The target is the chemotaxis protein methyltransferase CheR from Archangiaceae.

Target sequence: MENSGTPHRSVLLVEDDPANWLTLSAVLEEAGFTVAVAESLPQAGQLLEGQPRYDAVLMDWSLGDGDARELIPLVRRRVPAAKIVLVSGQGRAAPPVQVDAVFHKGAHVDELLACLERLLSPGRG

Starting nanobody, numbered sequentially rather than by an antibody scheme: QLQLVESGGGLVQAGGSMRLSCAASRNIADLVLGWHRQAPGKQRELVAKIYKDTTLYADSVKGRFTISRDNTKNTVYLQMNSLKVEDTAVYYCAAQNKLLLPYYWGQGTQVTVSS

This is the structural model for those sequences.
């Protein structure tokens, strides 16, 4: 029963495929996160400009309308404490732009959760 | 403001079937809808979710339960087949917009599966 209180850990998930974001949001919610979903670059931009409080931003590398990495400067400006995780397909090399982690879509979602727990642990700030 | 009212729960023998309904007080077409359950002494767990034509099921119910919706009646359903004693729980209807905040919950309906 979490809908009556303020969430402690929040995630912005940038993902345009409902099958993917429905699955990922369910996994994250089960682990105790509050999740907002943006299905497009403009929607993600609007959420980031709205004075958000996200602890992490999970970005699918490729969206139907562009490259989600285009949001990185905005995230760093608007939510500088947020950890950025790129979600990439099939063994792609890490991009030259600095993010806090890269998660490959072929990996089990428990690995994503472990990554987030490491990045967001209380001793890390 | 969204109100959710569950119905259809009760007592059923193992192997039986039951259909839960959840009536919403307003349009549900753009909502993420779902069913969760909480067995005695356990944490609430996801059973199924639906968004438009996309569904998600917990592994424990795949192939036995079906979530569906009727947008003209603002109603979401859970068809439960091949029920097991382990399915005994309070079942909650849940809704949220695509931003996944806040959750709106029904009051819950008891499902009891007897052997």
């Amino acid at each position: 029963m979490e809908n009556s209180g303020t969430p402690h850990r929040s995630v912005l998930l940038v993902e345009d495929d409902p099958a993917n974001w429905l699955t990922l949001s369910a996994v994250l919610e089960e682990a105790g996160f509050t999740v907002a979903v943006a299905e497009s670059l403009p929607q993600a931009g609007q959420l980031l400009e709205g004075q958000p409080r996200y602890d992490a931003v999970l970005m699918d590398w490729s969206l139907g309308d562009g490259d989600a990495r285009e949001l990185i400067p905005l995230v760093r400006r608007r939510v500088p404490a947020a950890k950025i995780v790129l979600v990439s397909g099939q063994g792609r090399a890490a991009p030259p732009v600095q993010v806090d982690a890269v998660f490959h879509k072929g990996a089990h979602v428990d690995e994503l959760l472990a990554c987030l727990e490491r990045l967001l642990s209380p001793g890390r700030g | 403001q969204l109100q959710l009212v569950e119905s259809g729960g009760g007592l059923v023998q193992a192997g039986g079937s039951m259909r839960l309904s959840c009536a919403a007080s307003r349009n549900i077409a753009d909502l993420v809808l779902g069913w969760h359950r909480q067995a005695p002494g356990k944490q609430r767990e996801l059973v199924a979710k639906i968004y438009k034509d996309t569904t998600l099921y917990a592994d424990s119910v795949k192939g036995r339960f079906t979530i569906s919706r009727d947008n003209t009646k603002n109603t979401v359903y859970l068809q439960m087949n091949s029920l097991k004693v382990e399915d005994t729980a309070v079942y909650y209807c849940a809704a949220q917009n695509k931003l996944l905040l806040p959750y709106y919950w029904g009051q819950g309906t008891q499902v009891t599966v007897s052997s």

All structures and binding outcomes here are computed predictions, not measurements.

## Position 96 in CDR3

The binder's Gln96 only grazes the target's Glu29. What does mutating Gln96 to Lys do?

Predicted binding is stronger, so this candidate becomes the reference, the best design so far and the basis for further mutations and comparisons. Lys96 hydrogen-bonds to the backbone of target Val35. Binder Lys98 and Leu101 also gain contacts, suggesting that CDR3 sits better against this target strand.

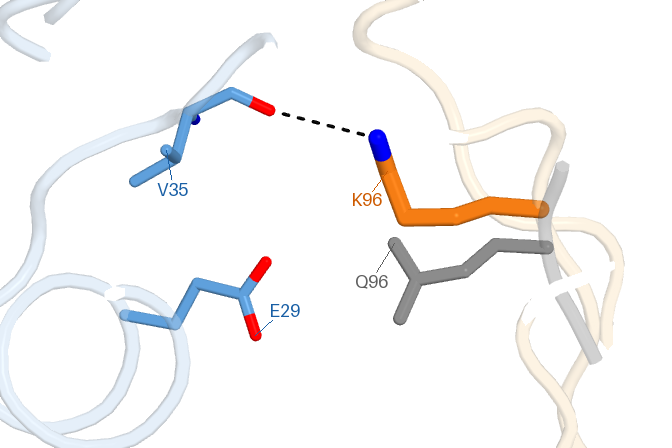
Gln96 to Lys near target Glu29 and Val35, with the old side chain gray, the new one orange and target residues blue. These views use one predicted model apiece and draw its polar contacts as dashes; some don't hold up in repeat predictions, and the text doesn't count them.

## Position 49 in CDR2

Binder Lys49 lies against target Leu22, hydrogen-bonds to Ser25 and forms a salt bridge with Glu29. How does Lys49 to Met fare?

It is predicted to bind far worse, and Lys49 stays. No reliable pose emerges, but losing the positive partner of Glu29 is a plausible cause.

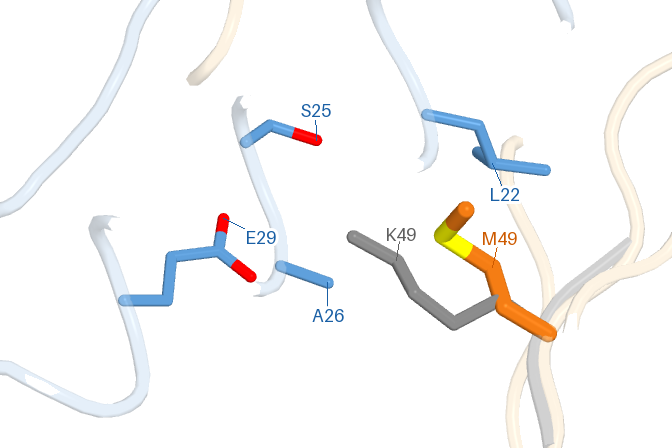
Lys49 to Met, laid onto the reference pose, with target Leu22, Ser25, Ala26 and Glu29.

## A charge at 100

In CDR3, Leu100 scarcely reaches target Val35. What follows from Leu100 to Glu?

The modelled interaction gets stronger, and Glu100 joins the reference. It only brushes target Val35 and Ala36, while binder Leu101 gains contact with target Ser10. A position so little buried by the target may be a poor place for a large hydrophobic group.

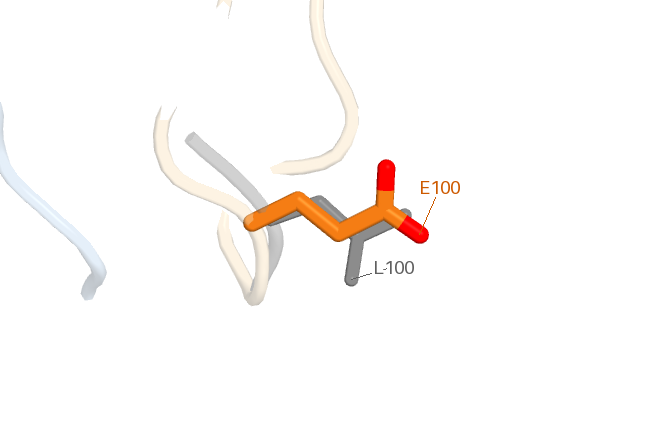
Leu100 to Glu in the binder.

## Position 103 in CDR3

The binder's Tyr103 rests against target Glu29 and hydrogen-bonds to it. What is the effect of Tyr103 to Thr?

The mutation is predicted to be harmful and is dropped. Thr103 makes no lasting contact, and binder Tyr51 and Leu101 lose some packing. Threonine also has a hydroxyl, but is probably too short to bring it to Glu29.

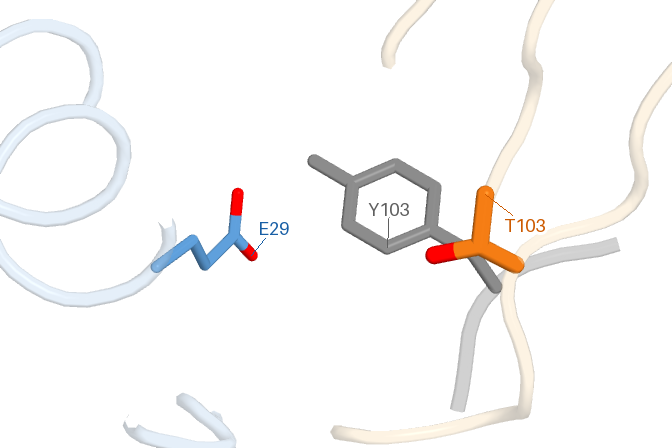
Tyr103 to Thr, with target Glu29.

## An amide at 98

Binder Lys98 touches target Trp21, forms a salt bridge with Glu39, and hydrogen-bonds to Gln43 and, backbone to backbone, to Val37. Where does Lys98 to Asn lead?

Predicted binding is weaker, so the reference stands. Asn98 keeps the Trp21 contact and the backbone bond but loses Glu39 and Gln43. A new hydrogen bond from binder Tyr51 to Glu39 apparently does not compensate.

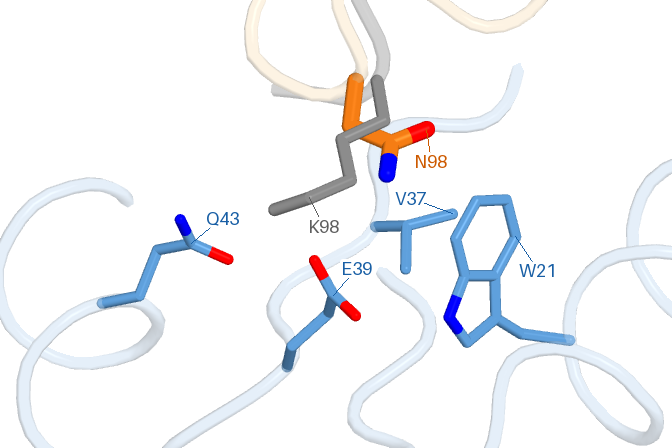
Lys98 to Asn, with target Trp21, Val37, Glu39 and Gln43.

## A ring at 100

The binder's Glu100 skims target Val35 and Ala36. What happens with Glu100 to Tyr?

This candidate is predicted to bind much worse and is set aside. Tyr100 hardly meets Val35, so the contacts explain little. A large ring with nothing to bury it may be a liability.

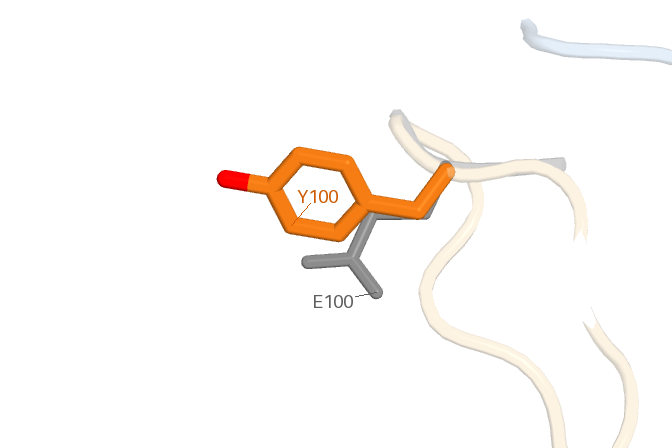
Glu100 to Tyr in the binder.

## Position 54 in CDR2

Binder Thr54 sits against Pro18, Ala19 and Leu22 on a target helix. Does Thr54 to Lys matter?

The mutation is predicted to be harmless but brings no gain, so Thr54 remains. Lys54 still touches Pro18 and Ala19, though not Leu22. Its hydrocarbon stem can probably stand in for threonine.

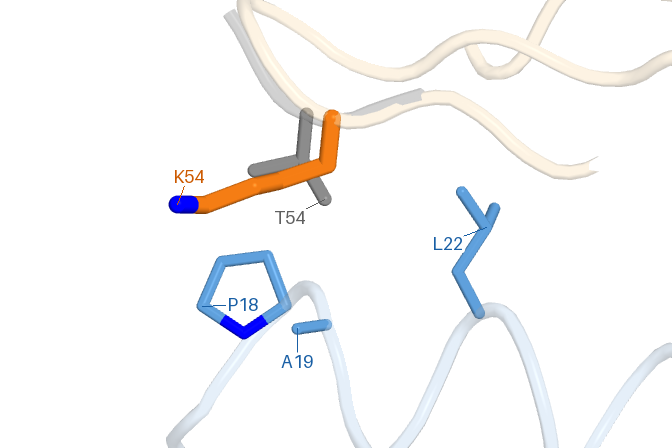
Thr54 to Lys, with target Pro18, Ala19 and Leu22.

## Positions 98 and 102

Binder Lys98 contacts target Trp21, Val37, Glu39 and Gln43, whereas binder Pro102 has no consistent partner. What comes of pairing Lys98 to Pro with Pro102 to Gly?

Together they are predicted to be helpful, and both enter the reference. Pro98 retains Trp21 and the Val37 backbone bond but gives up Glu39 and Gln43, while Gly102 stays unengaged. Binder Tyr51 now packs against and hydrogen-bonds to target Glu39, and binder Val32 reaches target Leu22.

Relocating a rigid proline may shape the loop well enough to outweigh the lost salt bridge, although neither mutation can be credited alone.

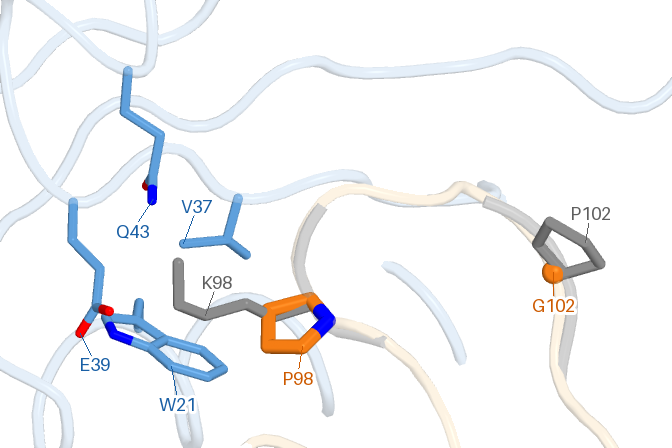
Lys98 to Pro and Pro102 to Gly, with target Trp21, Val37, Glu39 and Gln43.

## A branched side chain at 100

Binder Glu100 remains at the fringe of target Val35 and Ala36. How does Glu100 to Ile compare?

The modelled interaction gets weaker, and Glu100 is kept. Ile100 makes the same faint contacts, and binder Leu56 settles against target Leu22. As with leucine and tyrosine, unburied hydrophobic bulk may be the cost.

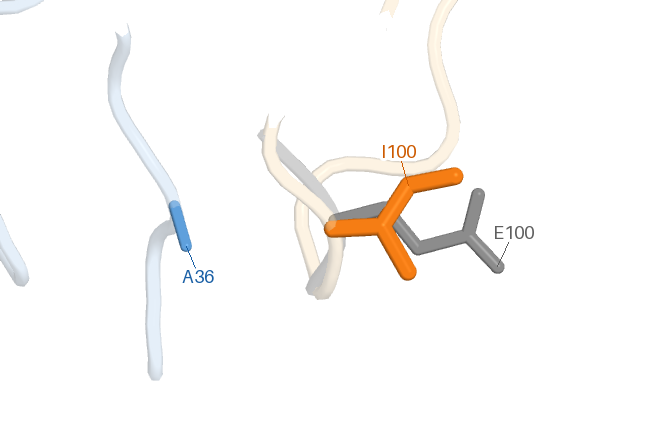
Glu100 to Ile, with target Ala36.

## A nonpolar side chain at 54

The binder's Thr54 meets target Pro18, Ala19 and Leu22, all nonpolar. What does Thr54 to Ile bring?

Predicted binding is about the same, and the reference is unchanged. Ile54 covers the same residues, again suggesting a tolerant position. Elsewhere, binder Leu101 gains target Tyr54, while binder Lys49 and Tyr51 lose target Leu22 and Glu39, respectively.

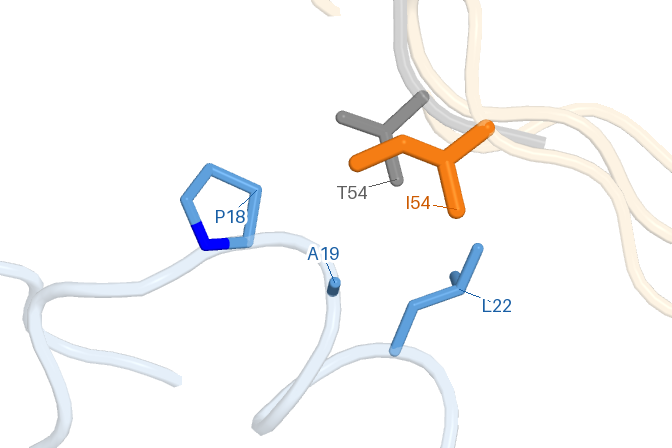
Thr54 to Ile, with target Pro18, Ala19 and Leu22.

## Positions 98 and 101

Binder Pro98 engages target Trp21 and Val37, and binder Leu101 lies across target Ser10, Thr34, Val35 and Ala36. What results from Pro98 to Met with Leu101 to Ser?

The pair is predicted to bind worse and is not kept. Met98 preserves proline's contacts and adds target Glu39, and binder Lys96 gains a salt bridge to target Glu29. However, Ser101 only grazes leucine's patch, and binder Val32 and Tyr51 lose some packing. Poorer coverage of the strands, a looser loop or both could be responsible.

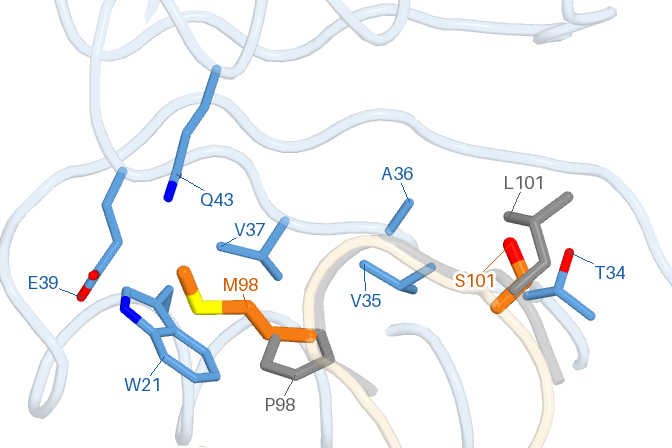
Pro98 to Met and Leu101 to Ser, with target Trp21, Thr34, Val35, Ala36, Val37, Glu39 and Gln43.

## Position 32 in CDR1

Binder Val32 nestles against target Trp21 and Leu22. How does the interface respond to Val32 to Tyr?

Predicted binding is far weaker, so Val32 stays. Tyr32 touches both residues and adds a hydrogen bond to target Ser25, so the contacts alone do not explain the drop. The ring may crowd a space sized for valine.

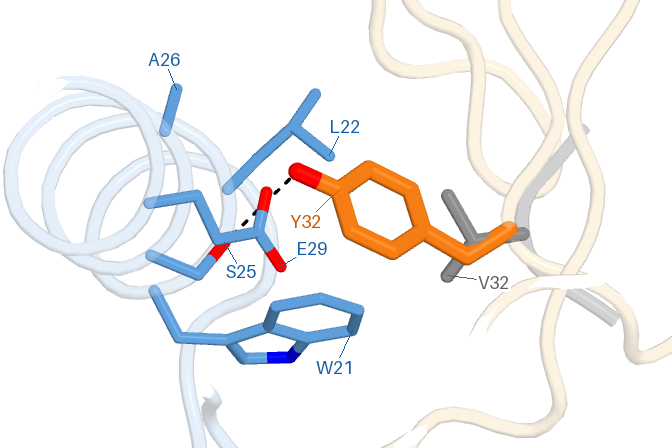
Val32 to Tyr, with target Trp21, Leu22, Ser25, Ala26 and Glu29.

## Position 99 in CDR3

The binder's Leu99 leans on Gln43 and Leu47 of a target helix. What changes with Leu99 to His?

The modelled interaction holds about level, and the reference keeps Leu99. His99 packs against both residues and hydrogen-bonds to Gln43 and the target's Val37 backbone, while binder Tyr51 loses target Leu22. The new bonds may merely repay the cost of taking a polar ring out of water.

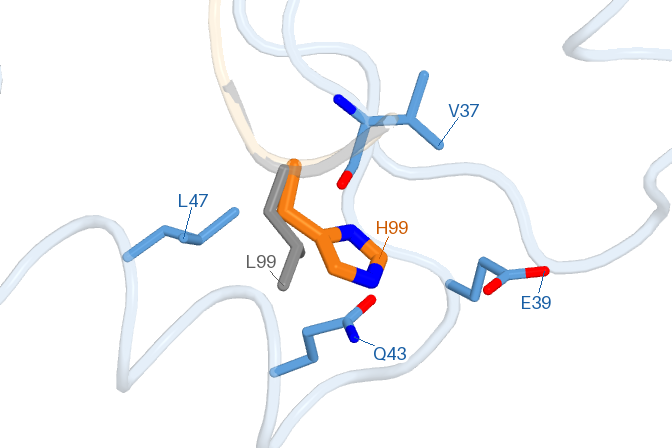
Leu99 to His, with target Val37, Glu39, Gln43 and Leu47.

## A hydroxyl at 96

Binder Lys96 hydrogen-bonds to the backbone of target Val35. What does Lys96 to Ser do?

It is predicted to be very harmful and is discarded. The binder adopts a different pose, with Ser96 hydrogen-bonded to target Thr23. Lysine's long reach to the strand probably helps set the binder's orientation.

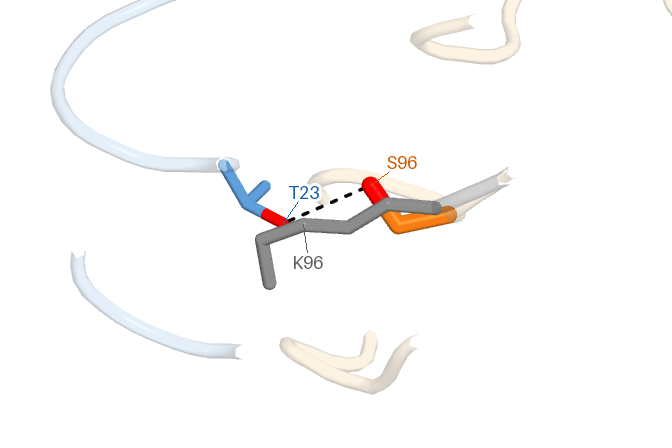
Lys96 to Ser, with the reference binder laid onto the new pose near target Thr23.

## Another base at 49

The binder's Lys49 touches target Leu22 and pairs with Glu29. How does Lys49 to Arg, which keeps the charge, turn out?

The candidate is predicted to bind much worse, leaving Lys49 in place. Arg49 keeps the salt bridge, touches target Ala26 and hydrogen-bonds to Ser25 and the Leu22 backbone, but binder Val32 loses Leu22. These contacts do not readily explain so large a loss. Taken with methionine, the result suggests that the site needs both a charge and a slender shape.

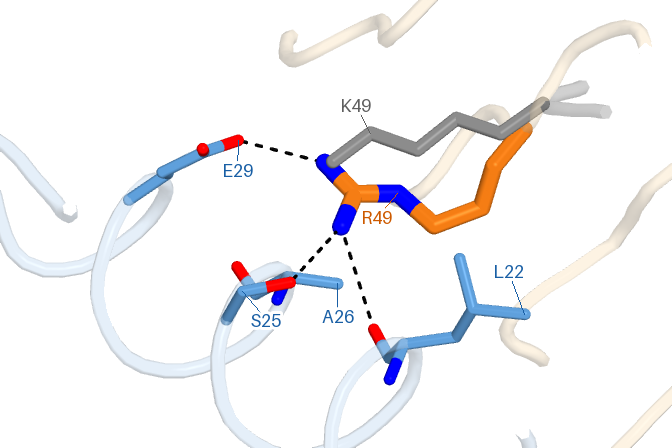
Lys49 to Arg, with target Leu22, Ser25, Ala26 and Glu29.

## A methyl at 100

Binder Glu100 makes only glancing contact with target Val35 and Ala36. What about Glu100 to Ala?

This mutation is predicted to be harmless, with no advantage, so Glu100 carries on. Ala100 touches the same residues just as lightly. Glutamate's earlier benefit therefore probably owes more to removing leucine than to adding charge.

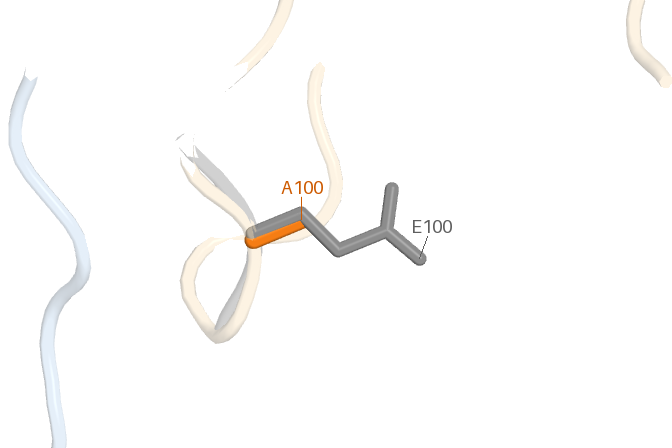
Glu100 to Ala in the binder.

## Positions 56 and 100

Leu56 in CDR2 brushes target Leu22, Thr23 and Ala26, as binder Glu100 does target Val35 and Ala36. How do Leu56 to Asn and Glu100 to Trp fare together?

The modelled interaction gets far weaker, and neither is adopted. No dependable pose is found. Tryptophan fits the pattern of disfavored bulk at 100, but the change at 56 may also contribute.

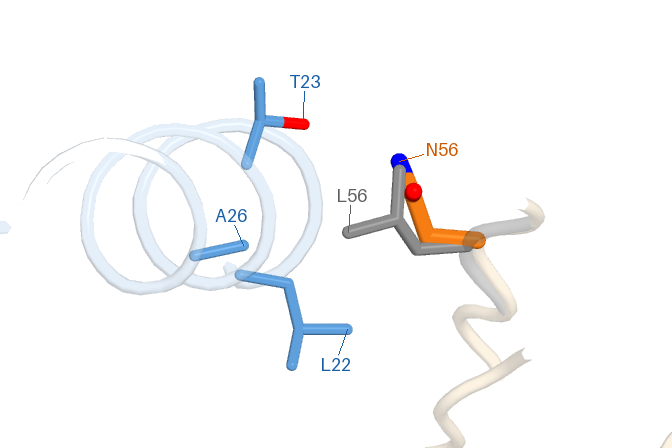
Leu56 to Asn, laid onto the reference pose, with target Leu22, Thr23 and Ala26.

## A charge at 99

Binder Leu99 rests on target Gln43 and Leu47. What is the effect of Leu99 to Glu?

Predicted binding is much weaker, and Leu99 is retained. The candidate cannot be placed with confidence. Since histidine is tolerated, the likely problem is a negative charge beside the target's nonpolar Leu47, more than polarity itself.

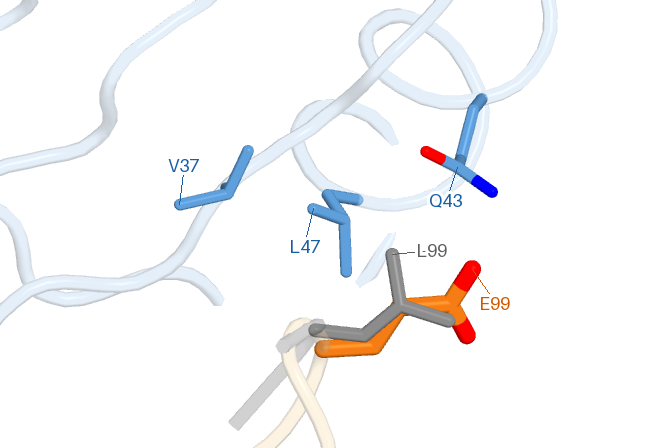
Leu99 to Glu, laid onto the reference pose, with target Val37, Gln43 and Leu47.

## What the predictions favor

The best candidate of the series carries Gln96 to Lys, Lys98 to Pro, Leu100 to Glu and Pro102 to Gly. It is predicted to bind far better than the start, with a confidently modelled interface.

Its sequence: QLQLVESGGGLVQAGGSMRLSCAASRNIADLVLGWHRQAPGKQRELVAKIYKDTTLYADSVKGRFTISRDNTKNTVYLQMNSLKVEDTAVYYCAAKNPLELGYYWGQGTQVTVSS

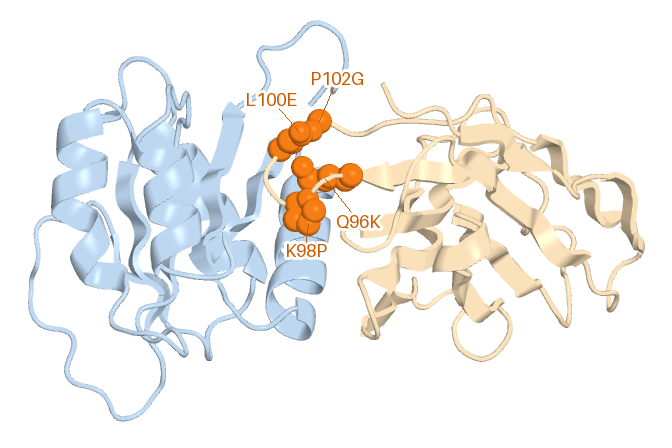
The whole final complex, with the target pale blue, the binder pale orange and side chains that differ from the start as orange spheres.

Along the target helix from Pro18 to Glu29, the predictions favor a compact hydrophobic residue at binder position 32, with binder Lys49 and Tyr103 both engaging Glu29. Binder Tyr51, never varied, spans this helix and target Glu39, while position 54 accepts threonine, lysine or isoleucine.

Along the target strand from Thr34 to Val37, they favor a CDR3 that bonds to the backbone through Lys96 and the main chain of residue 98. Pro98 with Gly102 and a hydrophobic Leu101 appear to suit this surface, though that evidence comes from paired mutations. Binder position 99 takes leucine or histidine against target Gln43 and Leu47, and position 100 does best with glutamate or alanine.

In the binder, the predictions argue against large hydrophobic residues at 100, tyrosine at 32, negative charge at 99, asparagine at 98, short side chains at 96 or 103, and replacing Lys49 even with arginine. Extra hydrogen bonds alone do not ensure stronger predicted binding.